# Designing a minibinder for bacterial formate dehydrogenase

Target, formate dehydrogenase: MREGAMLVVKEKRNRVQGLKDLLKGLLEKDVVKALLVPMRIPSGESFAHVLTREAALVDDAWPIPPVMTVQGARVVSKLTRKGPVDKPTAVVLRPCELRAMRELIKLNQVKPEGLLTISFDCQGPTL

Starting binder: PSAYELARALLAVLYGDEVADIPFTESSVRRYQRWSRRRIRERRRPGTPVIHVYAYGEDPDDRVPIELRLLPDDAVDADEFLAALRQ

In silico complex, binder last:
Amino acid sequence: MREGAMLVVKEKRNRVQGLKDLLKGLLEKDVVKALLVPMRIPSGESFAHVLTREAALVDDAWPIPPVMTVQGARVVSKLTRKGPVDKPTAVVLRPCELRAMRELIKLNQVKPEGLLTISFDCQGPTL
Amino acid sequence: PSAYELARALLAVLYGDEVADIPFTESSVRRYQRWSRRRIRERRRPGTPVIHVYAYGEDPDDRVPIELRLLPDDAVDADEFLAALRQ
Repeated sequence: MREGAMLVVKEKRNRVQGLKDLLKGLLEKDVVKALLVPMRIPSGESFAHVLTREAALVDDAWPIPPVMTVQGARVVSKLTRKGPVDKPTAVVLRPCELRAMRELIKLNQVKPEGLLTISFDCQGPTL
Repeated sequence: PSAYELARALLAVLYGDEVADIPFTESSVRRYQRWSRRRIRERRRPGTPVIHVYAYGEDPDDRVPIELRLLPDDAVDADEFLAALRQ
């Protein structure tokens, strides 16, 4: 029983850790200069996108956040329109935020140059 | 970097450094795109994330991204992946 519970926890941790390892690797191997990723706000009830250059901070990130109070596509819009950003920048978005960002690019509300956008979709049907 | 170079660098992080040793070409990335779409259709299981990527190059006059749909590396054998690139 105890070993079974440990195995379940390990499997869940390994899946999320694998995603974090990808994000860390992007920073560590200098594929991207910065990473915009959801992190828990100190209140504990919500999450916000945080821009970081430090791979170690990815350990505290939530690449698949349960909720977000601010739409990530709007964050990307503000980030890319306000002047120089580190390029390339990886941006972790929920699937709906990725779709919204793509629409904002069409409307010239997001400047996509140098962005590496990444979404982790755990539930949708595969096409 | 170009969209292709950025996409290739991501693939190397995800699937291993041997990806970086394959000559970077537009055709190798397009072969991967076709292979990965088939692989996801055949192999995705509930609870396994699909990693959906758009890679945009730094040229402001070329806003066409490289789109990738990927399975995590624990769902794809590195040798199988490399063989798909070399087709």

Every structure and binding outcome here is computed, not measured.

## G47→N and I51→Y

The binder's G47 backbone hydrogen-bonds to target R15, and its I51 rests on target F120. Does this candidate hold the target more tightly?

Result: Seemingly not; its predicted grip stays similar. Y51 keeps F120 and reaches target L19, while N47 loses R15, so the effects may cancel. The starting binder remains the current lead.

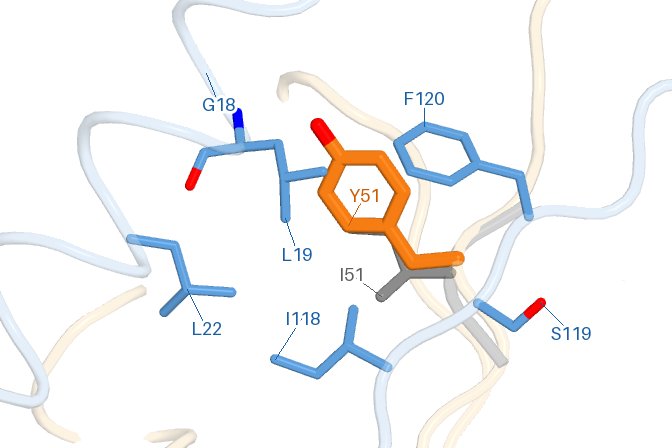
I51→Y near target L19 and F120, with the old side chain gray, the new one orange and target residues blue. The close-ups each come from a single predicted structure, whose polar contacts are dashed; the discussion ignores those that don't recur across predictions.

## A55→L and P65→A

Binder A55, on the first strand, grazes target L115 and L116; P65, in a loop, grazes target R102. Any binding benefit from these changes?

Result: None. They are a predicted liability. The binder shifts, with L55 against target L116 and A65 meeting target M1 and A5. Extra bulk at 55 may displace the strand.

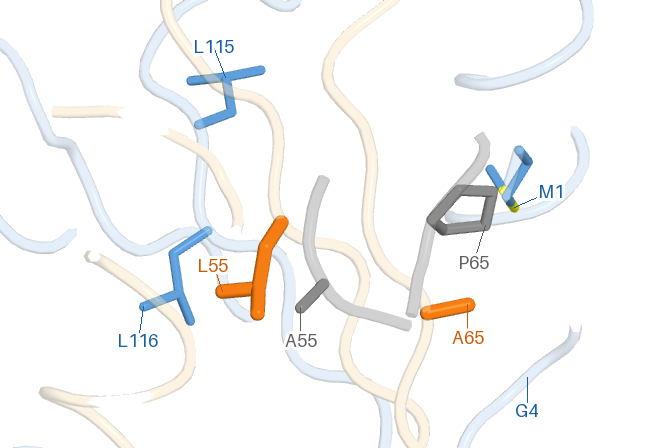
P65→A and A55→L near target M1 and L116, with the old binder overlaid on the new pose.

## P1→S, L6→R and Y56→D

Binder P1 and L6 touch target P88, with L6 also on L116. Binder Y56 hydrogen-bonds to target R102 and lies against I105, P112 and L115. What outcome would you anticipate?

Result: A large predicted decline, with no reliable bound structure. Putting charges against two largely nonpolar patches is a plausible cause.

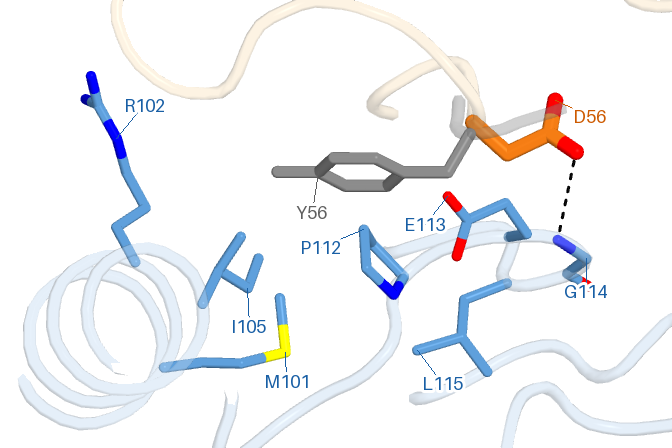
Y56→D near target R102, I105, P112 and L115.

## P49→Q and A55→Q

On the binder's first strand, P49 rests against target R15 and C122, while A55 skims target L115 and L116. Do two glutamines make a better binder?

Result: No, a far worse one in the prediction. No dependable pose emerges, so contacts cannot explain the loss.

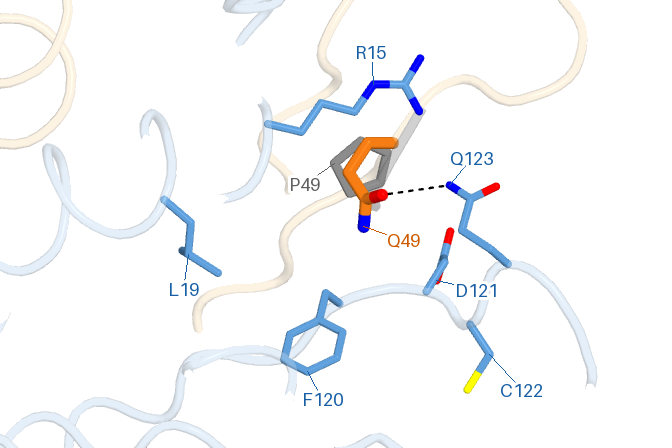
P49→Q near target R15, F120 and C122.

## L14→E and G57→D

L14, on the binder's first helix, contacts target L22, and binder G57 pairs backbones with target G114. True or false: these changes weaken binding.

Result: True, predicted binding becomes much weaker. The binder moves, placing E14 by target V9 and K10, though D57 still bonds to G114. A carboxylate probably suits the greasy L22 surface poorly.

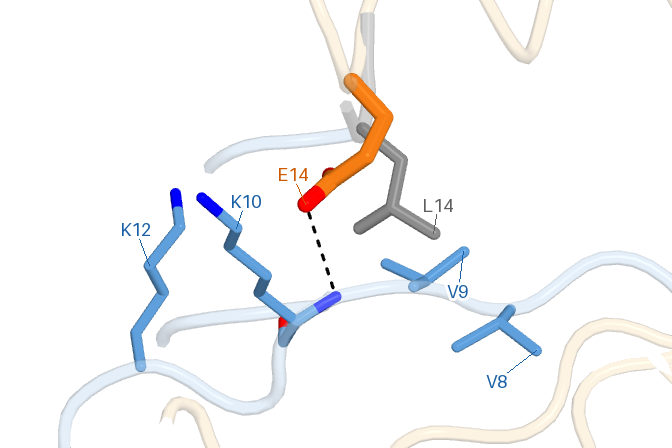
L14→E near target V9 and K10, with the old binder overlaid on the new pose.

## D17→A and A55→P

Binder D17 forms a salt bridge with target K29, and binder A55 sits lightly by target L115 and L116. Good or bad for binding?

Result: Very bad, as modelled. The bridge disappears, P55 only brushes L115, and the binder slips off target P88. Proline lacks a backbone NH and may distort the strand.

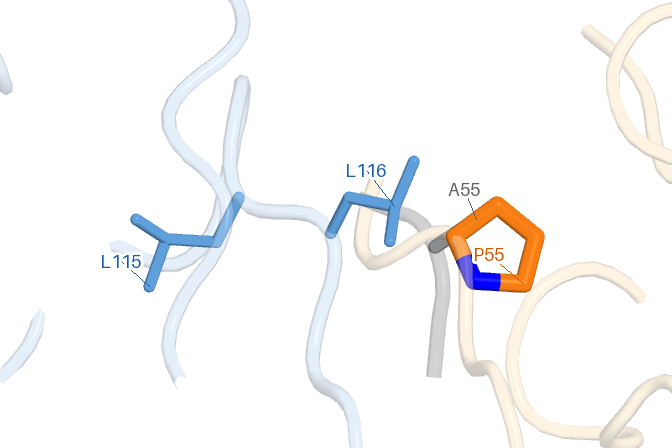
A55→P beside target L115 and L116.

## I51→V, H52→Q and G57→R

Binder I51 and H52 lie against target F120 and L98 respectively, and binder G57 bonds to target G114. Does this candidate hold on more tightly?

Result: Seemingly not; its predicted grip loosens sharply, leaving no credible pose. Thinner strand packing and the loss of a flexible glycine could both contribute.

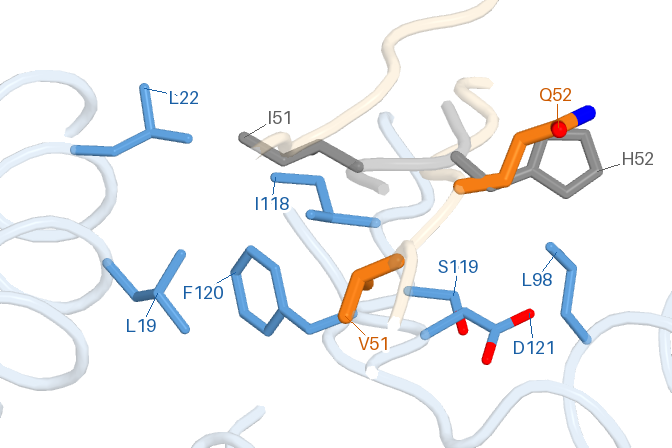
I51→V and H52→Q near target F120 and L98, with the candidate overlaid on the earlier pose.

## L6→Y, L10→A and R63→P

The binder's L6 and L10 cover target P88, L116 and L26, while its R63 engages target N108, P112 and E113. Any binding benefit here?

Result: None. The set is a severe predicted liability. In a shifted pose, Y6 retains L116, but A10 and P63 hardly reach the target. Alanine may leave the helix's hydrophobic face underfilled.

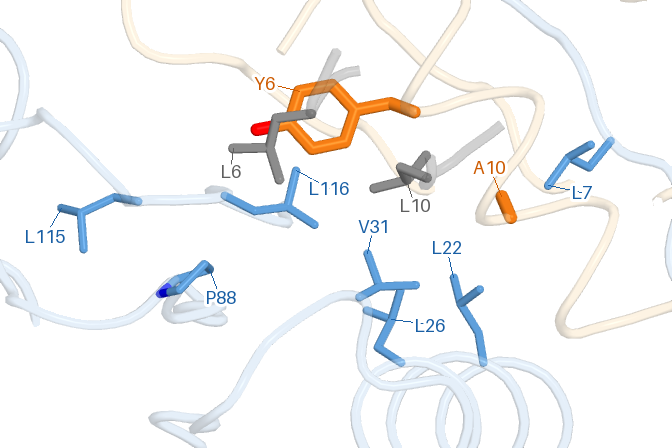
L10→A and L6→Y near target L26, P88 and L116.

## L10→M and A55→V

Binder L10 nestles against target L26 and L116, and binder A55 just reaches L115 and L116. If you tried these changes, what would you anticipate?

Result: A steep computed decline. M10 contacts target L22, L26 and I118, but the pose moves and binder R63 loses its partners. Since methionine still packs, the branched valine may be the problem.

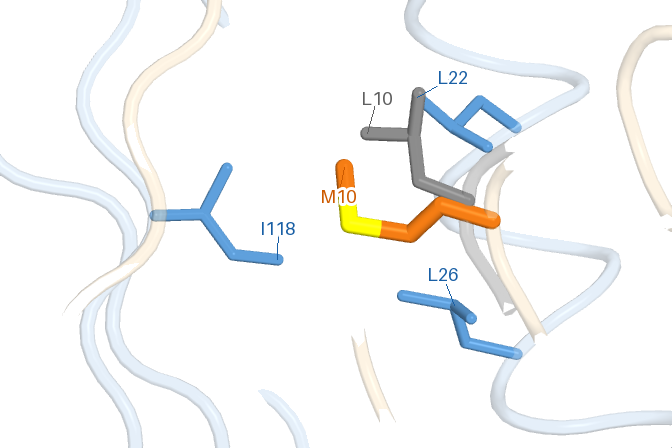
L10→M near target L22, L26 and I118, with the old binder overlaid on the new pose.

## V50→Y and G57→Q

Binder V50 and G57 make backbone hydrogen bonds with target D121 and G114, at opposite ends of the paired strands. Is this candidate a better binder?

Result: No, it is predicted to be far worse. Both bonds vanish as the binder shifts, and Y50 meets target Q123. Fraying at both ends probably undermines the pairing.

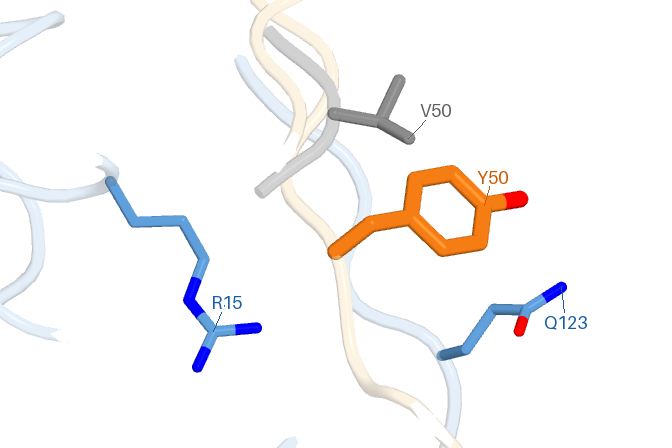
V50→Y near target R15 and Q123, with the old binder overlaid on the new pose.

## L6→A and R44→N

Binder L6 sits on target P88 and L116, and binder R44 reaches from a loop to the target backbone at D121 and G124. True or false: shortening both weakens binding.

Result: True, modelled binding becomes much weaker. The pose changes, A6 keeps only L116, and N44 makes no lasting contact. Both replacements may be too short to anchor the binder.

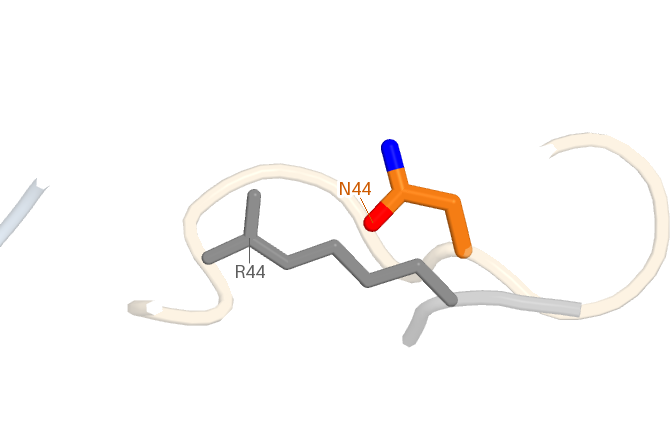
R44→N, with the old binder overlaid on the new pose and no target residue near enough to draw.

## P49→E, V53→I and Y54→L

Along the binder's strand, P49 touches target R15 and C122, V53 skims target L116 to I118, and Y54 covers target L98 and R102. Good or bad for binding?

Result: Bad, by prediction. E49 gains a salt bridge with R15 and I53 changes little, but L54 loses L98 and the binder shifts. Losing the broad aromatic ring may outweigh the new bridge.

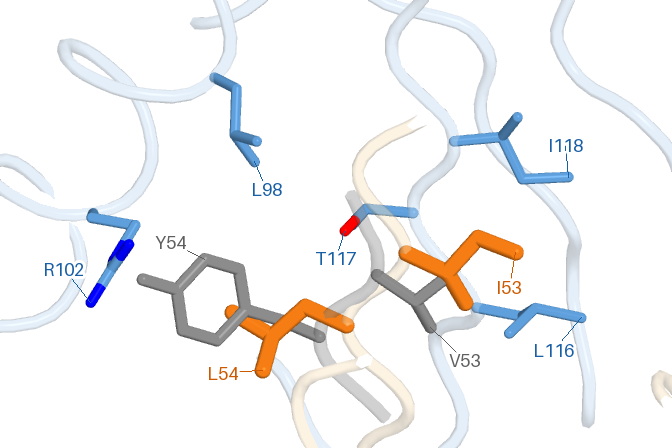
Y54→L and V53→I near target L98, R102 and T117.

## L10→F and P72→L

Binder L10 contacts target L26 and L116, while P72, on the binder's second strand, has no stable partner. Does this candidate hold on more tightly?

Result: Seemingly yes; predicted binding improves. F10 presses against target L22 and L116, and L72 reaches target L7, R15 and L19. Burying more nonpolar surface probably helps, though neither change is tested alone. This becomes the current lead.

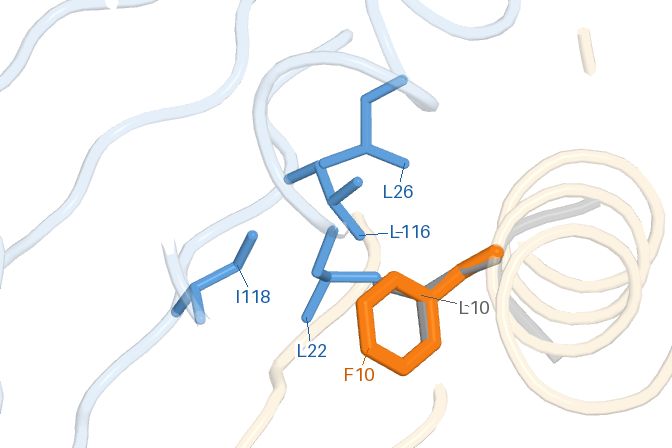
L10→F among target L22, L26, L116 and I118.

## P1→Q, P49→I and F81→A

In the current lead, P1 touches target P88, P49 touches target R15 and C122, and F81 makes no lasting target contact. Any binding benefit from replacing them?

Result: Yes, a predicted benefit. I49 adds target L19 and F120, and binder R44 gains a salt bridge with target D121. Q1 only grazes P88, and A81 stays unengaged. Fuller hydrophobic packing at 49 is one plausible reason. All three changes join the current lead.

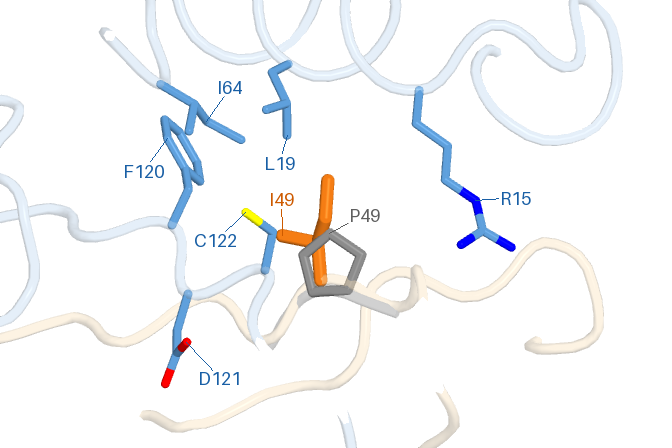
P49→I among target R15, L19, F120 and C122.

## I49→V and V50→L

Binder I49 contacts target R15, L19, F120 and C122, and binder V50 pairs backbones with target D121. What would you anticipate from these changes?

Result: Essentially no change in predicted binding. V49 keeps only F120, and L50 preserves the backbone bond. A smaller branched hydrophobe seems sufficient at 49. The current lead stays.

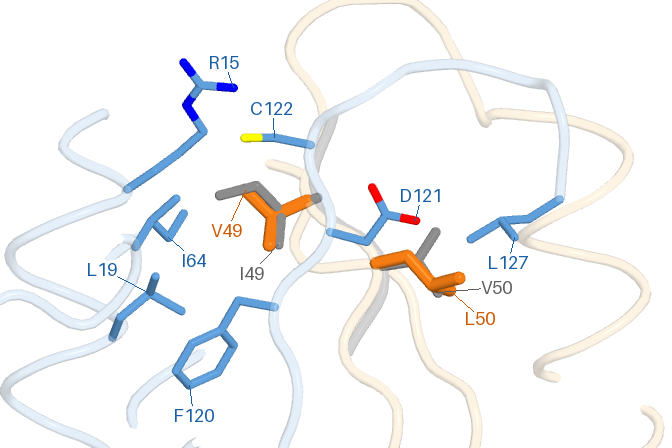
I49→V and V50→L near target F120 and D121.

## R43→H, T48→D and D62→A

Binder R43 and D62 lack stable target partners, and its loop residue T48 brushes target R15 and D121 to Q123. Do these changes make a better binder?

Result: No, it is predicted to be no different. D48 stays marginal, and H43 and A62 remain unengaged, which probably explains the tolerance. None is kept.

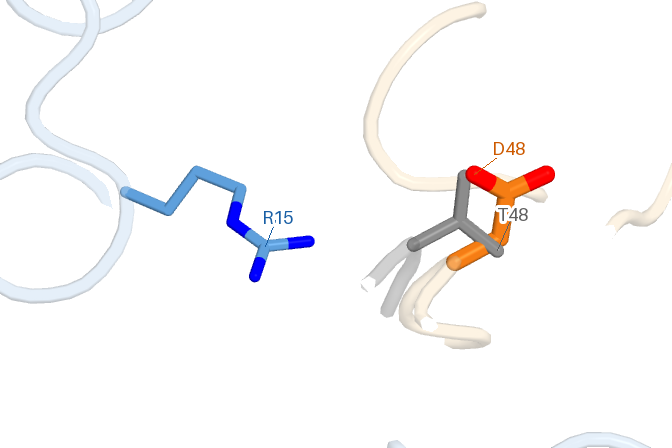
T48→D near target R15.

## L14→Y, E58→P and R63→D

Binder L14 contacts target A5, M6 and L22, E58 touches target K87, and R63 engages target N108, P112 and E113. True or false: these changes weaken binding.

Result: False; computed binding barely shifts. Y14 keeps L22, while P58 and D63 make only glancing contacts. The R63 interactions, including its salt bridge, appear dispensable here. The current lead stands.

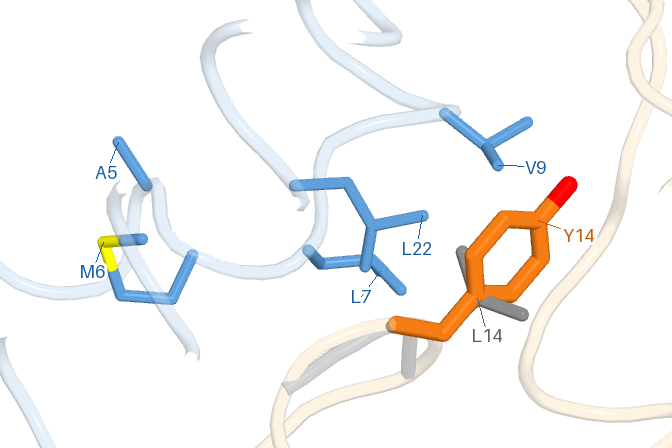
L14→Y near target M6 and L22.

## What does this target want from a binder?

The best design overall carries P1→Q, L10→F, P49→I, P72→L and F81→A.

Final binder: QSAYELARAFLAVLYGDEVADIPFTESSVRRYQRWSRRRIRERRRPGTIVIHVYAYGEDPDDRVPIELRLLLDDAVDADEALAALRQ

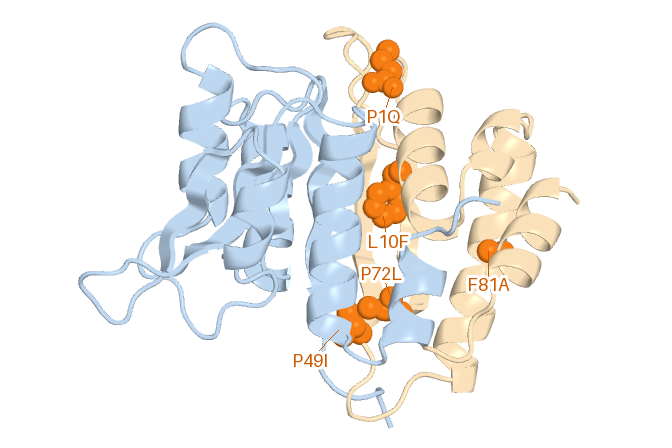
The final complex, with the target pale blue, the binder pale orange and changed side chains as orange spheres.

The predictions favor a binder strand, from V50 to G57, paired with the target backbone from D121 to G114. They favor a branched hydrophobe at binder position 49 against target F120, and retaining binder H52, Y54 and Y56 across target L98, R102 and I105.

On the binder's helix, they favor sizeable hydrophobic side chains at 6, 10 and 14, facing target P88, L116 and L22. Binder L72 extends this packing to target L19, and binder R44 supplies a long, positive partner for target D121.

The predictions argue against charging or shrinking the helix's hydrophobic face, and every candidate replacing binder A55 or G57 fares worse, suggesting both should stay small. Because the changes come in groups, each preference remains an inference.